# Fitting an antibody to the serine face of an acyl carrier protein

The most distinctive residue at this site is the serine of the Asp-Ser-Leu motif, where acyl carrier proteins typically bear their phosphopantetheine arm. The target here was an acyl carrier protein, or possibly one domain of it, from an unclassified Streptomyces, and the binder was an antibody Fv. All structures were modelled and all binding effects predicted, with nothing measured.

Target sequence: MTAQTAIDELIGRFARNSGRGTAPTEFADSEALVADLGFDSLDLVEFLAQIEEAWGFTIPDEDFTLDTFATVGAVRTYINARI

Starting Fv: VH: DVQLQESGPSLVKPSQTLSLTCSVTGDSVTSNSGSWIRKFPGNRLEYMGYVYYNGRTLYNPSLKSRISITRDTSKNQYYLDLNSVTTEDTATYYCANSRFDYWGQGTLVTVSA VL: DIVLTQSPATLSVTPGNSVSLSCRASQSIGQFLHWYQQKSHESPRLLIKFASQRISGIPSRFSGSGSGTDFTLSINSVETEDFGMYFCQQNLDFPLTFGGGTKLEIK

The predicted pose of the binder on its target:
Amino acid sequence: MTAQTAIDELIGRFARNSGRGTAPTEFADSEALVADLGFDSLDLVEFLAQIEEAWGFTIPDEDFTLDTFATVGAVRTYINARI
Amino acid sequence: DVQLQESGPSLVKPSQTLSLTCSVTGDSVTSNSGSWIRKFPGNRLEYMGYVYYNGRTLYNPSLKSRISITRDTSKNQYYLDLNSVTTEDTATYYCANSRFDYWGQGTLVTVSA
Amino acid sequence: DIVLTQSPATLSVTPGNSVSLSCRASQSIGQFLHWYQQKSHESPRLLIKFASQRISGIPSRFSGSGSGTDFTLSINSVETEDFGMYFCQQNLDFPLTFGGGTKLEIK
Repeated sequence: MTAQTAIDELIGRFARNSGRGTAPTEFADSEALVADLGFDSLDLVEFLAQIEEAWGFTIPDEDFTLDTFATVGAVRTYINARI
Repeated sequence: DVQLQESGPSLVKPSQTLSLTCSVTGDSVTSNSGSWIRKFPGNRLEYMGYVYYNGRTLYNPSLKSRISITRDTSKNQYYLDLNSVTTEDTATYYCANSRFDYWGQGTLVTVSA
Repeated sequence: DIVLTQSPATLSVTPGNSVSLSCRASQSIGQFLHWYQQKSHESPRLLIKFASQRISGIPSRFSGSGSGTDFTLSINSVETEDFGMYFCQQNLDFPLTFGGGTKLEIK
């Protein structure tokens, strides 16, 4: 669960809308980064760049999109497939 | 107390590369990201792109094949290169931090034969 | 791209009167709408972030409201230093886009 916890902590740094604040919390896989958690476009760029730094892989330009990272579940799947 | 300042040529010929530097000074020496914005004659603003501290970039699709934004964290500078310019690239060019609460003074670049 | 339409293009006002400037988005942007002032020969200055949050140091006569697609910047009791251009900007979706601006000028 350490990788899951680190992923959730990173998501929590950017989440705005849910009333859950900035603390690491429980995020459902179905929660949308924009619609449910309040990411703006600069949040997405910073978030994806921090994923690259934290786990040491490069996100190709074609994957560097909201479609690829639409939900918490998509984020978790993407990272876990590459570590 | 953060200050940004653009520098570079004020006149560039068509088909050449426009190259600008943004120098960052003040208390926030660890600026992790920066943006370039331009203002055309007639007051239209266009966001050009963004560079983050790990070198990651995101460019306006309208400029995608012509633009390059890079940075040198040891100098607290980031750079704009716009290739193959035309007279339609004549604008005042600004650098700004990622949330736009600090802007440079702007530099007018004229593209003319 | 999300298009921001500002109206009116020019707004003439006598100092001391109040005004409202409109910004309309081509799709819902929630509260991801920001307002800037740009006076002649100056760089833009951020006034309001996230539709209604006034930036520190901005006079209280400036206020922002709205969400979704319709946003308003209000200036109560316009002062002579307020004349210039006003731009809205969205950062919900990339590329970031600006409105065409409203020129606030003396009547």

Numbering runs sequentially along each chain. Antibody residues are marked heavy or light, and unmarked residues belong to the target. The serine, S41, sat at the start of a helix carrying the acidic D43, E46, E52 and E53 and the nonpolar L42, V45 and A49. The light chain covered S41 and the preceding loop, while heavy CDR2 lay along the helix. Each variant was compared with its parent, the best design up to that point.

## Light CDR3 and the acidic patches

Light D93G left the modelled interaction about as strong as before. The aspartate in light CDR3 had only grazed S41, and glycine did the same. Removing a negative charge near an acidic target might seem useful, but this side chain was apparently too peripheral to matter. The starting design remained the parent.

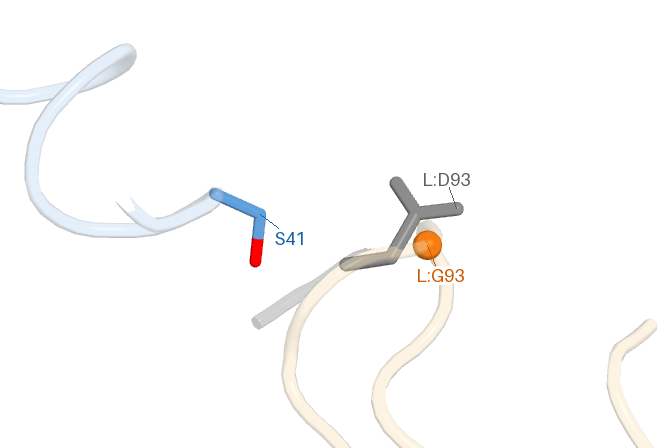
Light D93G beside S41, with the old side chain in gray, the new one in orange and target residues in blue. In every panel, a dashed line is a polar contact in that particular model; the discussion ignores those that don't recur across predictions.

Heavy R56H/R99S with light F50Q/D93I made a poorer predicted binder. In the parent, heavy R56 in CDR2 formed salt bridges with E52 and D61, hydrogen bonded to the I59 backbone and lay against F64. Heavy R99 in CDR3 paired with D40 and D43, despite sitting near the positive R16. Light F50 and light D93 made only glancing contact. The variant could not be placed reliably on the target. Losing both arginines from an acidic interface is a plausible cause, although no single replacement can be blamed.

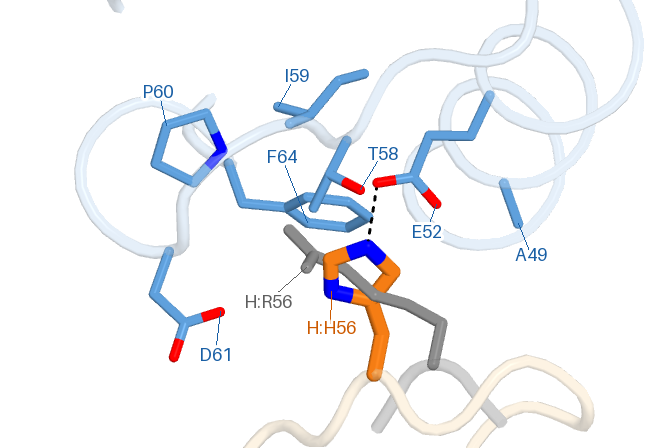
Heavy R56H, with target residues including E52, I59, D61 and F64.

Predicted binding hardly moved with heavy Y53F. The tyrosine had hydrogen bonded to E53 and rested against it. Phenylalanine, lacking the hydroxyl, lost that bond but lay against Q50 and E53, while heavy N54 picked up contact with A49. Either the bond was worth little or the new packing made up for it.

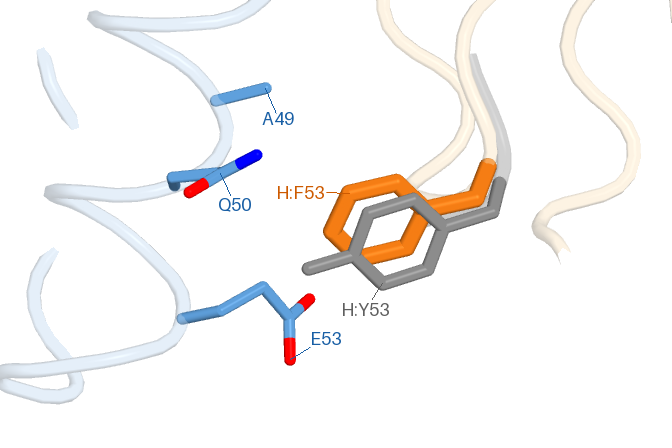
Heavy Y53F near A49, Q50 and E53.

Light L96R was predicted to weaken binding. The leucine in light CDR3 had nestled against L42, and with arginine there the model found no dependable arrangement for the complex. A long, charged side chain probably suited this nonpolar spot badly. A target can be acidic overall and still offer an arginine no partner at a given position.

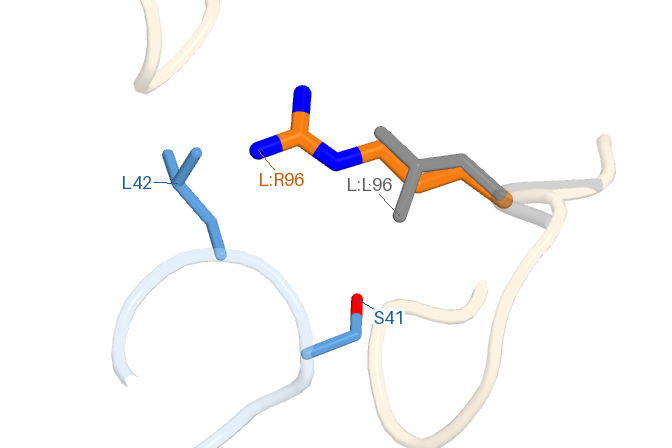
Light L96R next to S41 and L42.

## Heavy CDR2 and the aromatic contacts

The combination of heavy S33V/Y53I and light F32Y/F94Y came out level with the parent in predicted binding. Light F32, in CDR1, had covered G38, F39 and D40. Tyrosine stayed against F39 and D40 and hydrogen bonded to the G38 backbone. Heavy I53 gave up the contacts with E53, heavy V33 just reached E46, and light Y94 brushed S41 as phenylalanine had. Small gains and losses may have cancelled, and none of these replacements was kept.

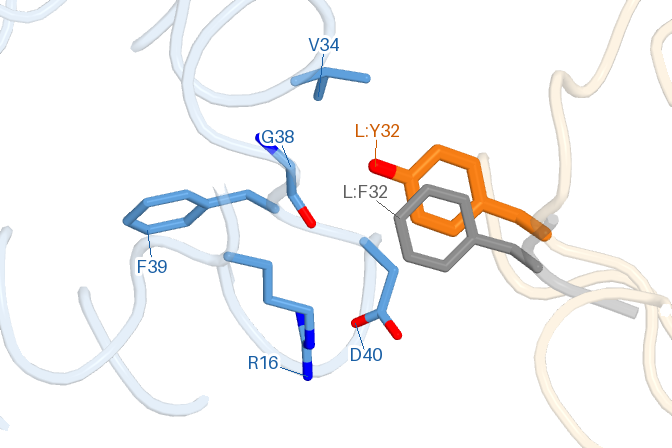
Light F32Y beside V34, G38, F39 and D40.

With heavy N54S/R56F and light Q31K/L92A, the modelled interaction got weaker. Heavy N54 had hydrogen bonded to the A49 backbone, close to the salt bridges made by heavy R56. Light Q31 had no lasting contact, and light L92 only skimmed V34, D40 and S41. The variant's placement was too uncertain to read new contacts from. The heavy-chain pair removed the most substantial interactions, making it the likelier cause.

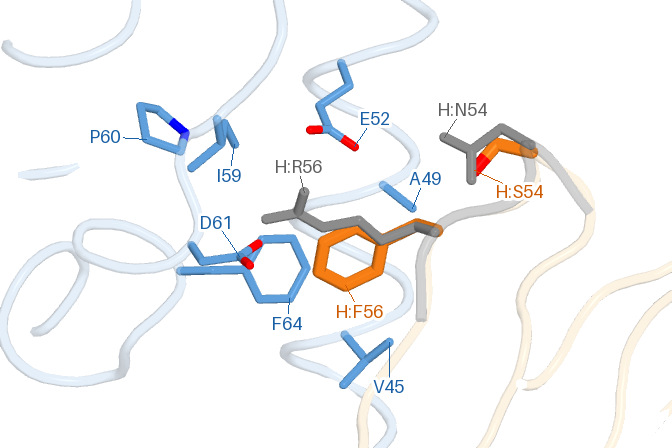
Heavy R56F/N54S, laid onto the earlier design's pose, near A49, E52, I59, D61 and F64.

Heavy L58F was neither a better nor a poorer predicted binder. Leucine at this CDR2 position had barely reached V45, whereas the larger ring lay against both V45 and F64. Light F32 also gained contact with V34, and light F94 with S41 and V45. The contacts do not explain why this extra packing brought no benefit.

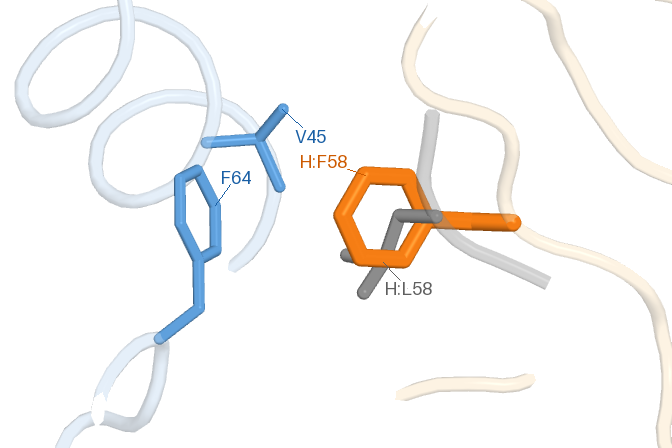
Heavy L58F with V45 and F64.

On its own, heavy R56F gave a poorer predicted binder, and no trustworthy model of the complex emerged. Phenylalanine could in principle sit against F64, but it could neither pair with E52 and D61 nor donate a hydrogen bond to the I59 backbone. In this parent, a purely nonpolar ring seemed an inadequate substitute at such a polar spot. This replacement alone could have accounted for the earlier result with heavy N54S/R56F and light Q31K/L92A.

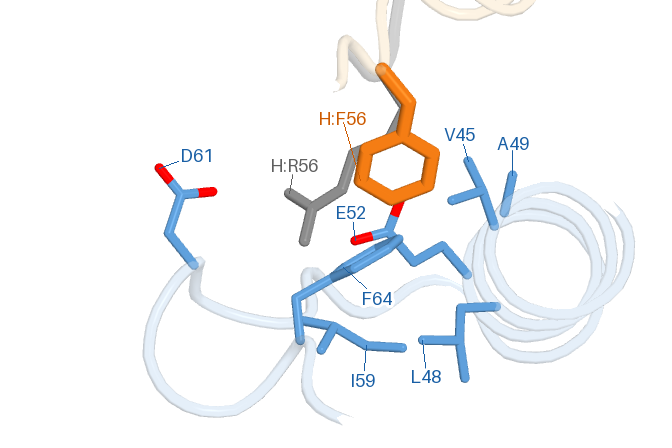
Heavy R56F among V45, E52, I59, D61 and F64.

Heavy Y53L made no real difference to predicted binding. Leucine lost the tyrosine's hydrogen bond and packing with E53 and found no steady contact in their place. Together with the phenylalanine result, this suggested that the starting design depended little on this side chain.

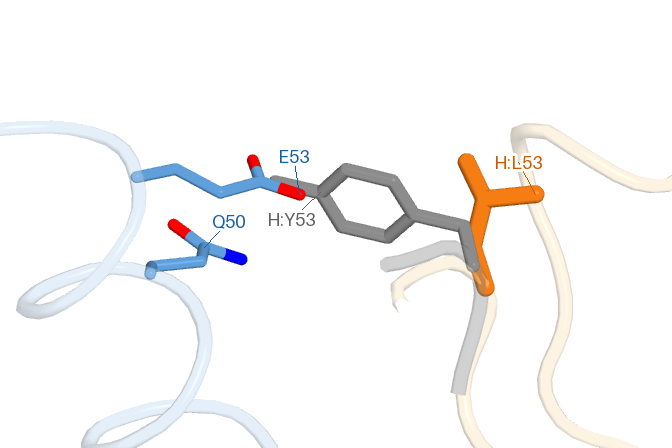
Heavy Y53L near Q50 and E53.

Heavy Y52F/R56Y/R99Y together with light L96V was predicted to weaken binding. Heavy Y52 had lain against E46 and A49 and hydrogen bonded to Q50, a bond that phenylalanine's side chain cannot make. The other replacements removed both salt-bridging arginines and shortened the side chain facing L42. With the variant's position on the target unresolved, their separate effects could not be judged. The parent was still the starting design.

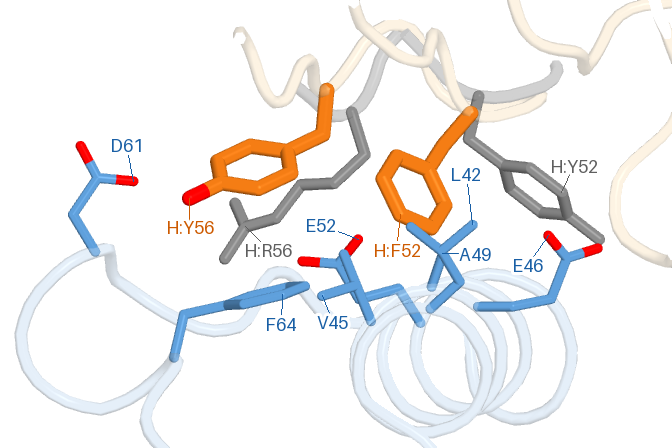
Heavy R56Y/Y52F, with target residues including V45, E46, A49, E52 and D61.

## Around D40, S41 and L42

Light N91T produced a far better predicted binder. The asparagine in light CDR3 had hydrogen bonded to D40 and packed against it, while its backbone hydrogen bonded to S41, including the serine's own backbone. Threonine preserved all of this and added packing against L42. Its hydroxyl and methyl groups plausibly suited a place where an acid and a leucine lie close together, and its branched shape may also have steadied the loop. This variant became the parent.

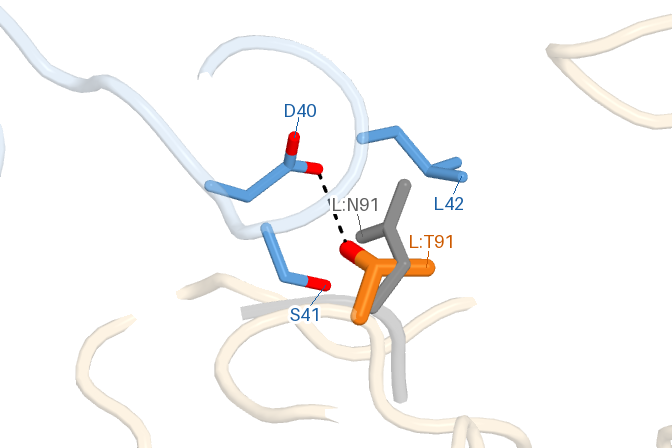
Light N91T against D40, S41 and L42.

The modelled interaction became much weaker with heavy Y50K/N54K and light F32H/L92R. In the new parent, heavy Y50 in CDR2 lay against V45 and hydrogen bonded to E46, while heavy N54 bonded to E52 and the A49 backbone. The lysines made only faint contacts and no salt bridges, and neighboring heavy Y52 shifted from E46 and Q50 toward V45 and F64.

Light H32 kept contact with D40 and hydrogen bonded to the G38 backbone, but lost the packing on V34 and F39. Light R92 retained that position's backbone bond to S41 and reached V34. The damage cannot be assigned to one replacement, but added positive charge apparently did not compensate for lost fit.

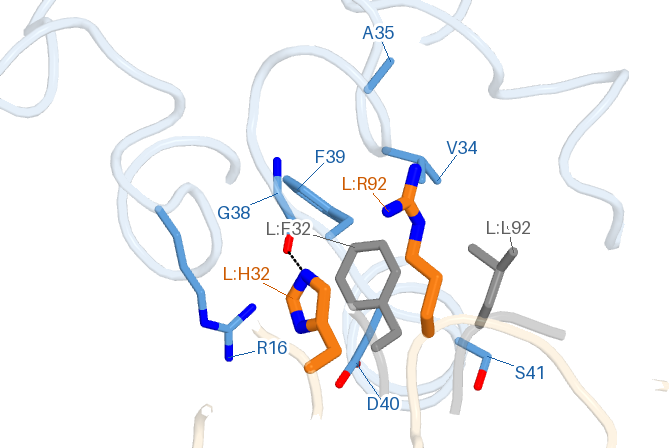
Light F32H/L92R near V34, G38, F39, D40 and S41.

## The CDR1 loops and the helix face

Heavy S31R left predicted binding essentially unchanged. Neither serine nor arginine at this CDR1 position held a steady contact with the target, so the charge presumably had nothing to act on. The light N91T design stayed the parent.

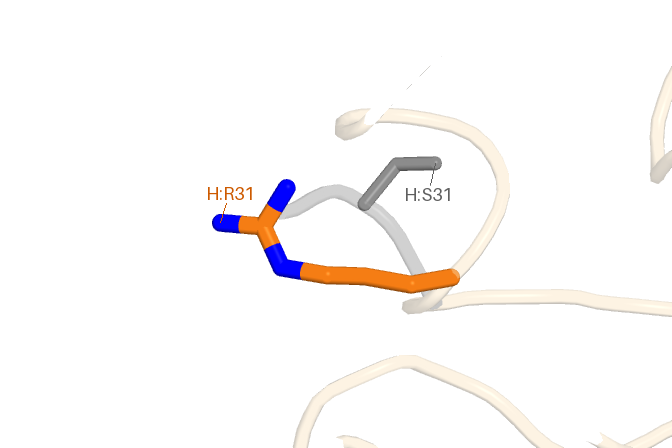
Heavy S31R, with the old binder laid onto the new pose and no target residue close enough to be drawn.

Heavy S31R/Y52H combined with light G30Y/F32N was predicted to strengthen binding. In light CDR1, G30 had made no steady contact, whereas tyrosine there lay against V34 and A35. Light N32 kept only the D40 contact from the broad patch that phenylalanine had covered. Heavy H52 stayed against A49 but traded the tyrosine's hydrogen bond to Q50 for one to E46. Heavy Y53 also bonded to E46, heavy N54 lost its bond to E52, and heavy R31 just grazed E53.

The new aromatic packing and the bonds to E46 are reasonable explanations, particularly as heavy S31R had done little alone. None of the other three replacements was tested separately, however. All four were carried forward into the new parent.

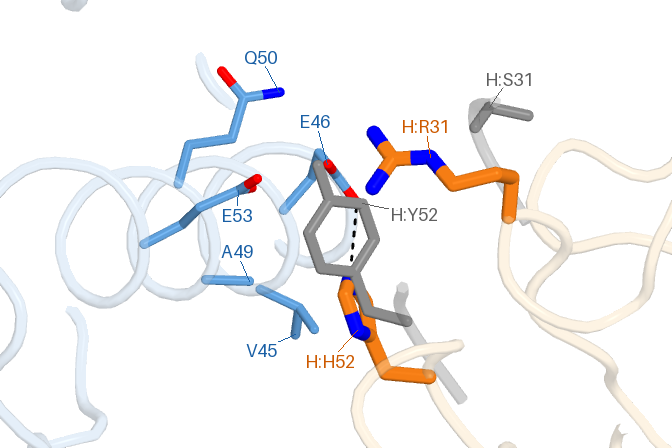
Heavy Y52H/S31R, with target residues including E46, A49, Q50 and E53.

For heavy S98I, the modelled interaction was about the same as the parent's. Serine in heavy CDR3 had hardly reached L42, while isoleucine packed against it, and light L92 gained contact with V34. The contacts give no clear reason for the flat result, though L42 may already have been adequately covered.

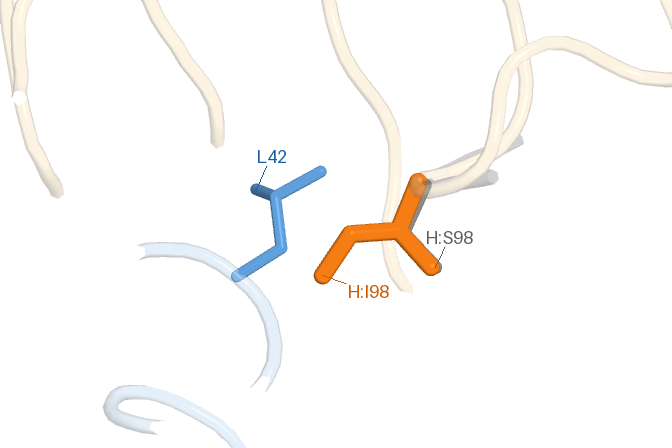
Heavy S98I beside L42.

Heavy R56Y had no appreciable effect on predicted binding. Tyrosine gave up the salt bridges with E52 and D61 and the bond to the I59 backbone, and lay against V45 and F64 instead. This contrasted with heavy R56F in the starting design. The improved parent may have relied less on the arginine, or tyrosine's hydroxyl may have suited the polar surroundings better. These variants cannot separate the two explanations, and the parent kept its arginine.

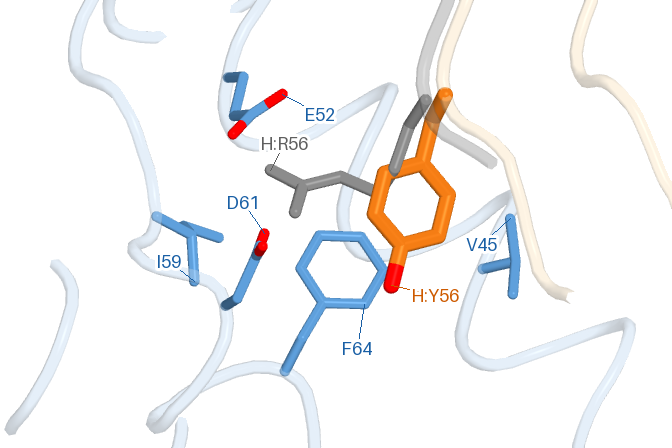
Heavy R56Y among V45, E52, I59, D61 and F64.

## The whole interface

The best design carried heavy S31R/Y52H and light G30Y/F32N/N91T. It was a far better predicted binder than the starting Fv, and its interface was modelled with confidence.

Final Fv: VH: DVQLQESGPSLVKPSQTLSLTCSVTGDSVTRNSGSWIRKFPGNRLEYMGYVHYNGRTLYNPSLKSRISITRDTSKNQYYLDLNSVTTEDTATYYCANSRFDYWGQGTLVTVSA VL: DIVLTQSPATLSVTPGNSVSLSCRASQSIYQNLHWYQQKSHESPRLLIKFASQRISGIPSRFSGSGSGTDFTLSINSVETEDFGMYFCQQTLDFPLTFGGGTKLEIK

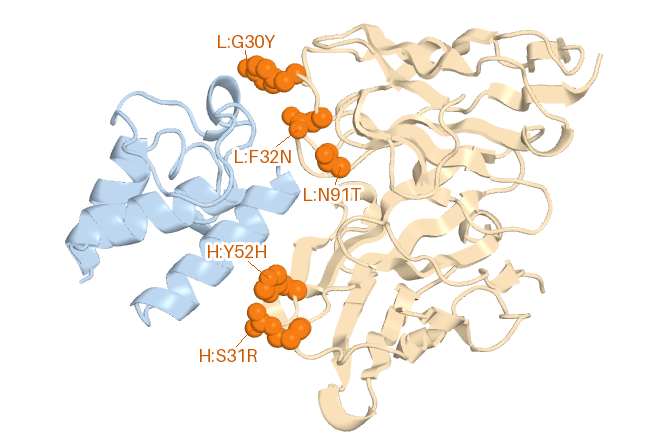
The whole final complex, with the target in pale blue, the binder in pale orange and the side chains that differ from the start as orange spheres.

The predictions favor a close fit around D40, S41 and L42. Threonine at light 91 had the clearest support, combining a hydrogen bond to D40 with packing on L42, while the backbone of light 91 and 92 held S41. Leucine at light 96 supplied further nonpolar cover for L42.

Along the helix, they favor an aromatic at heavy 50 against V45 and arginine at heavy 99 facing D40 and D43, although neither position was tested alone. At heavy 56, arginine suited E52 and D61, and tyrosine was tolerated in the improved design. A hydrogen-bonding partner for E46 at heavy 52 and an aromatic at light 30 over V34 and A35 were favored as part of a group.

The models argue against arginine at light 96, phenylalanine at heavy 56 (at least in the starting design), and combinations that strip out both salt-bridging arginines. Extra bulk at heavy 58 or 98 brought no predicted gain. On this acidic surface, they favor positive charge where it can reach a carboxylate without displacing a well-fitted contact.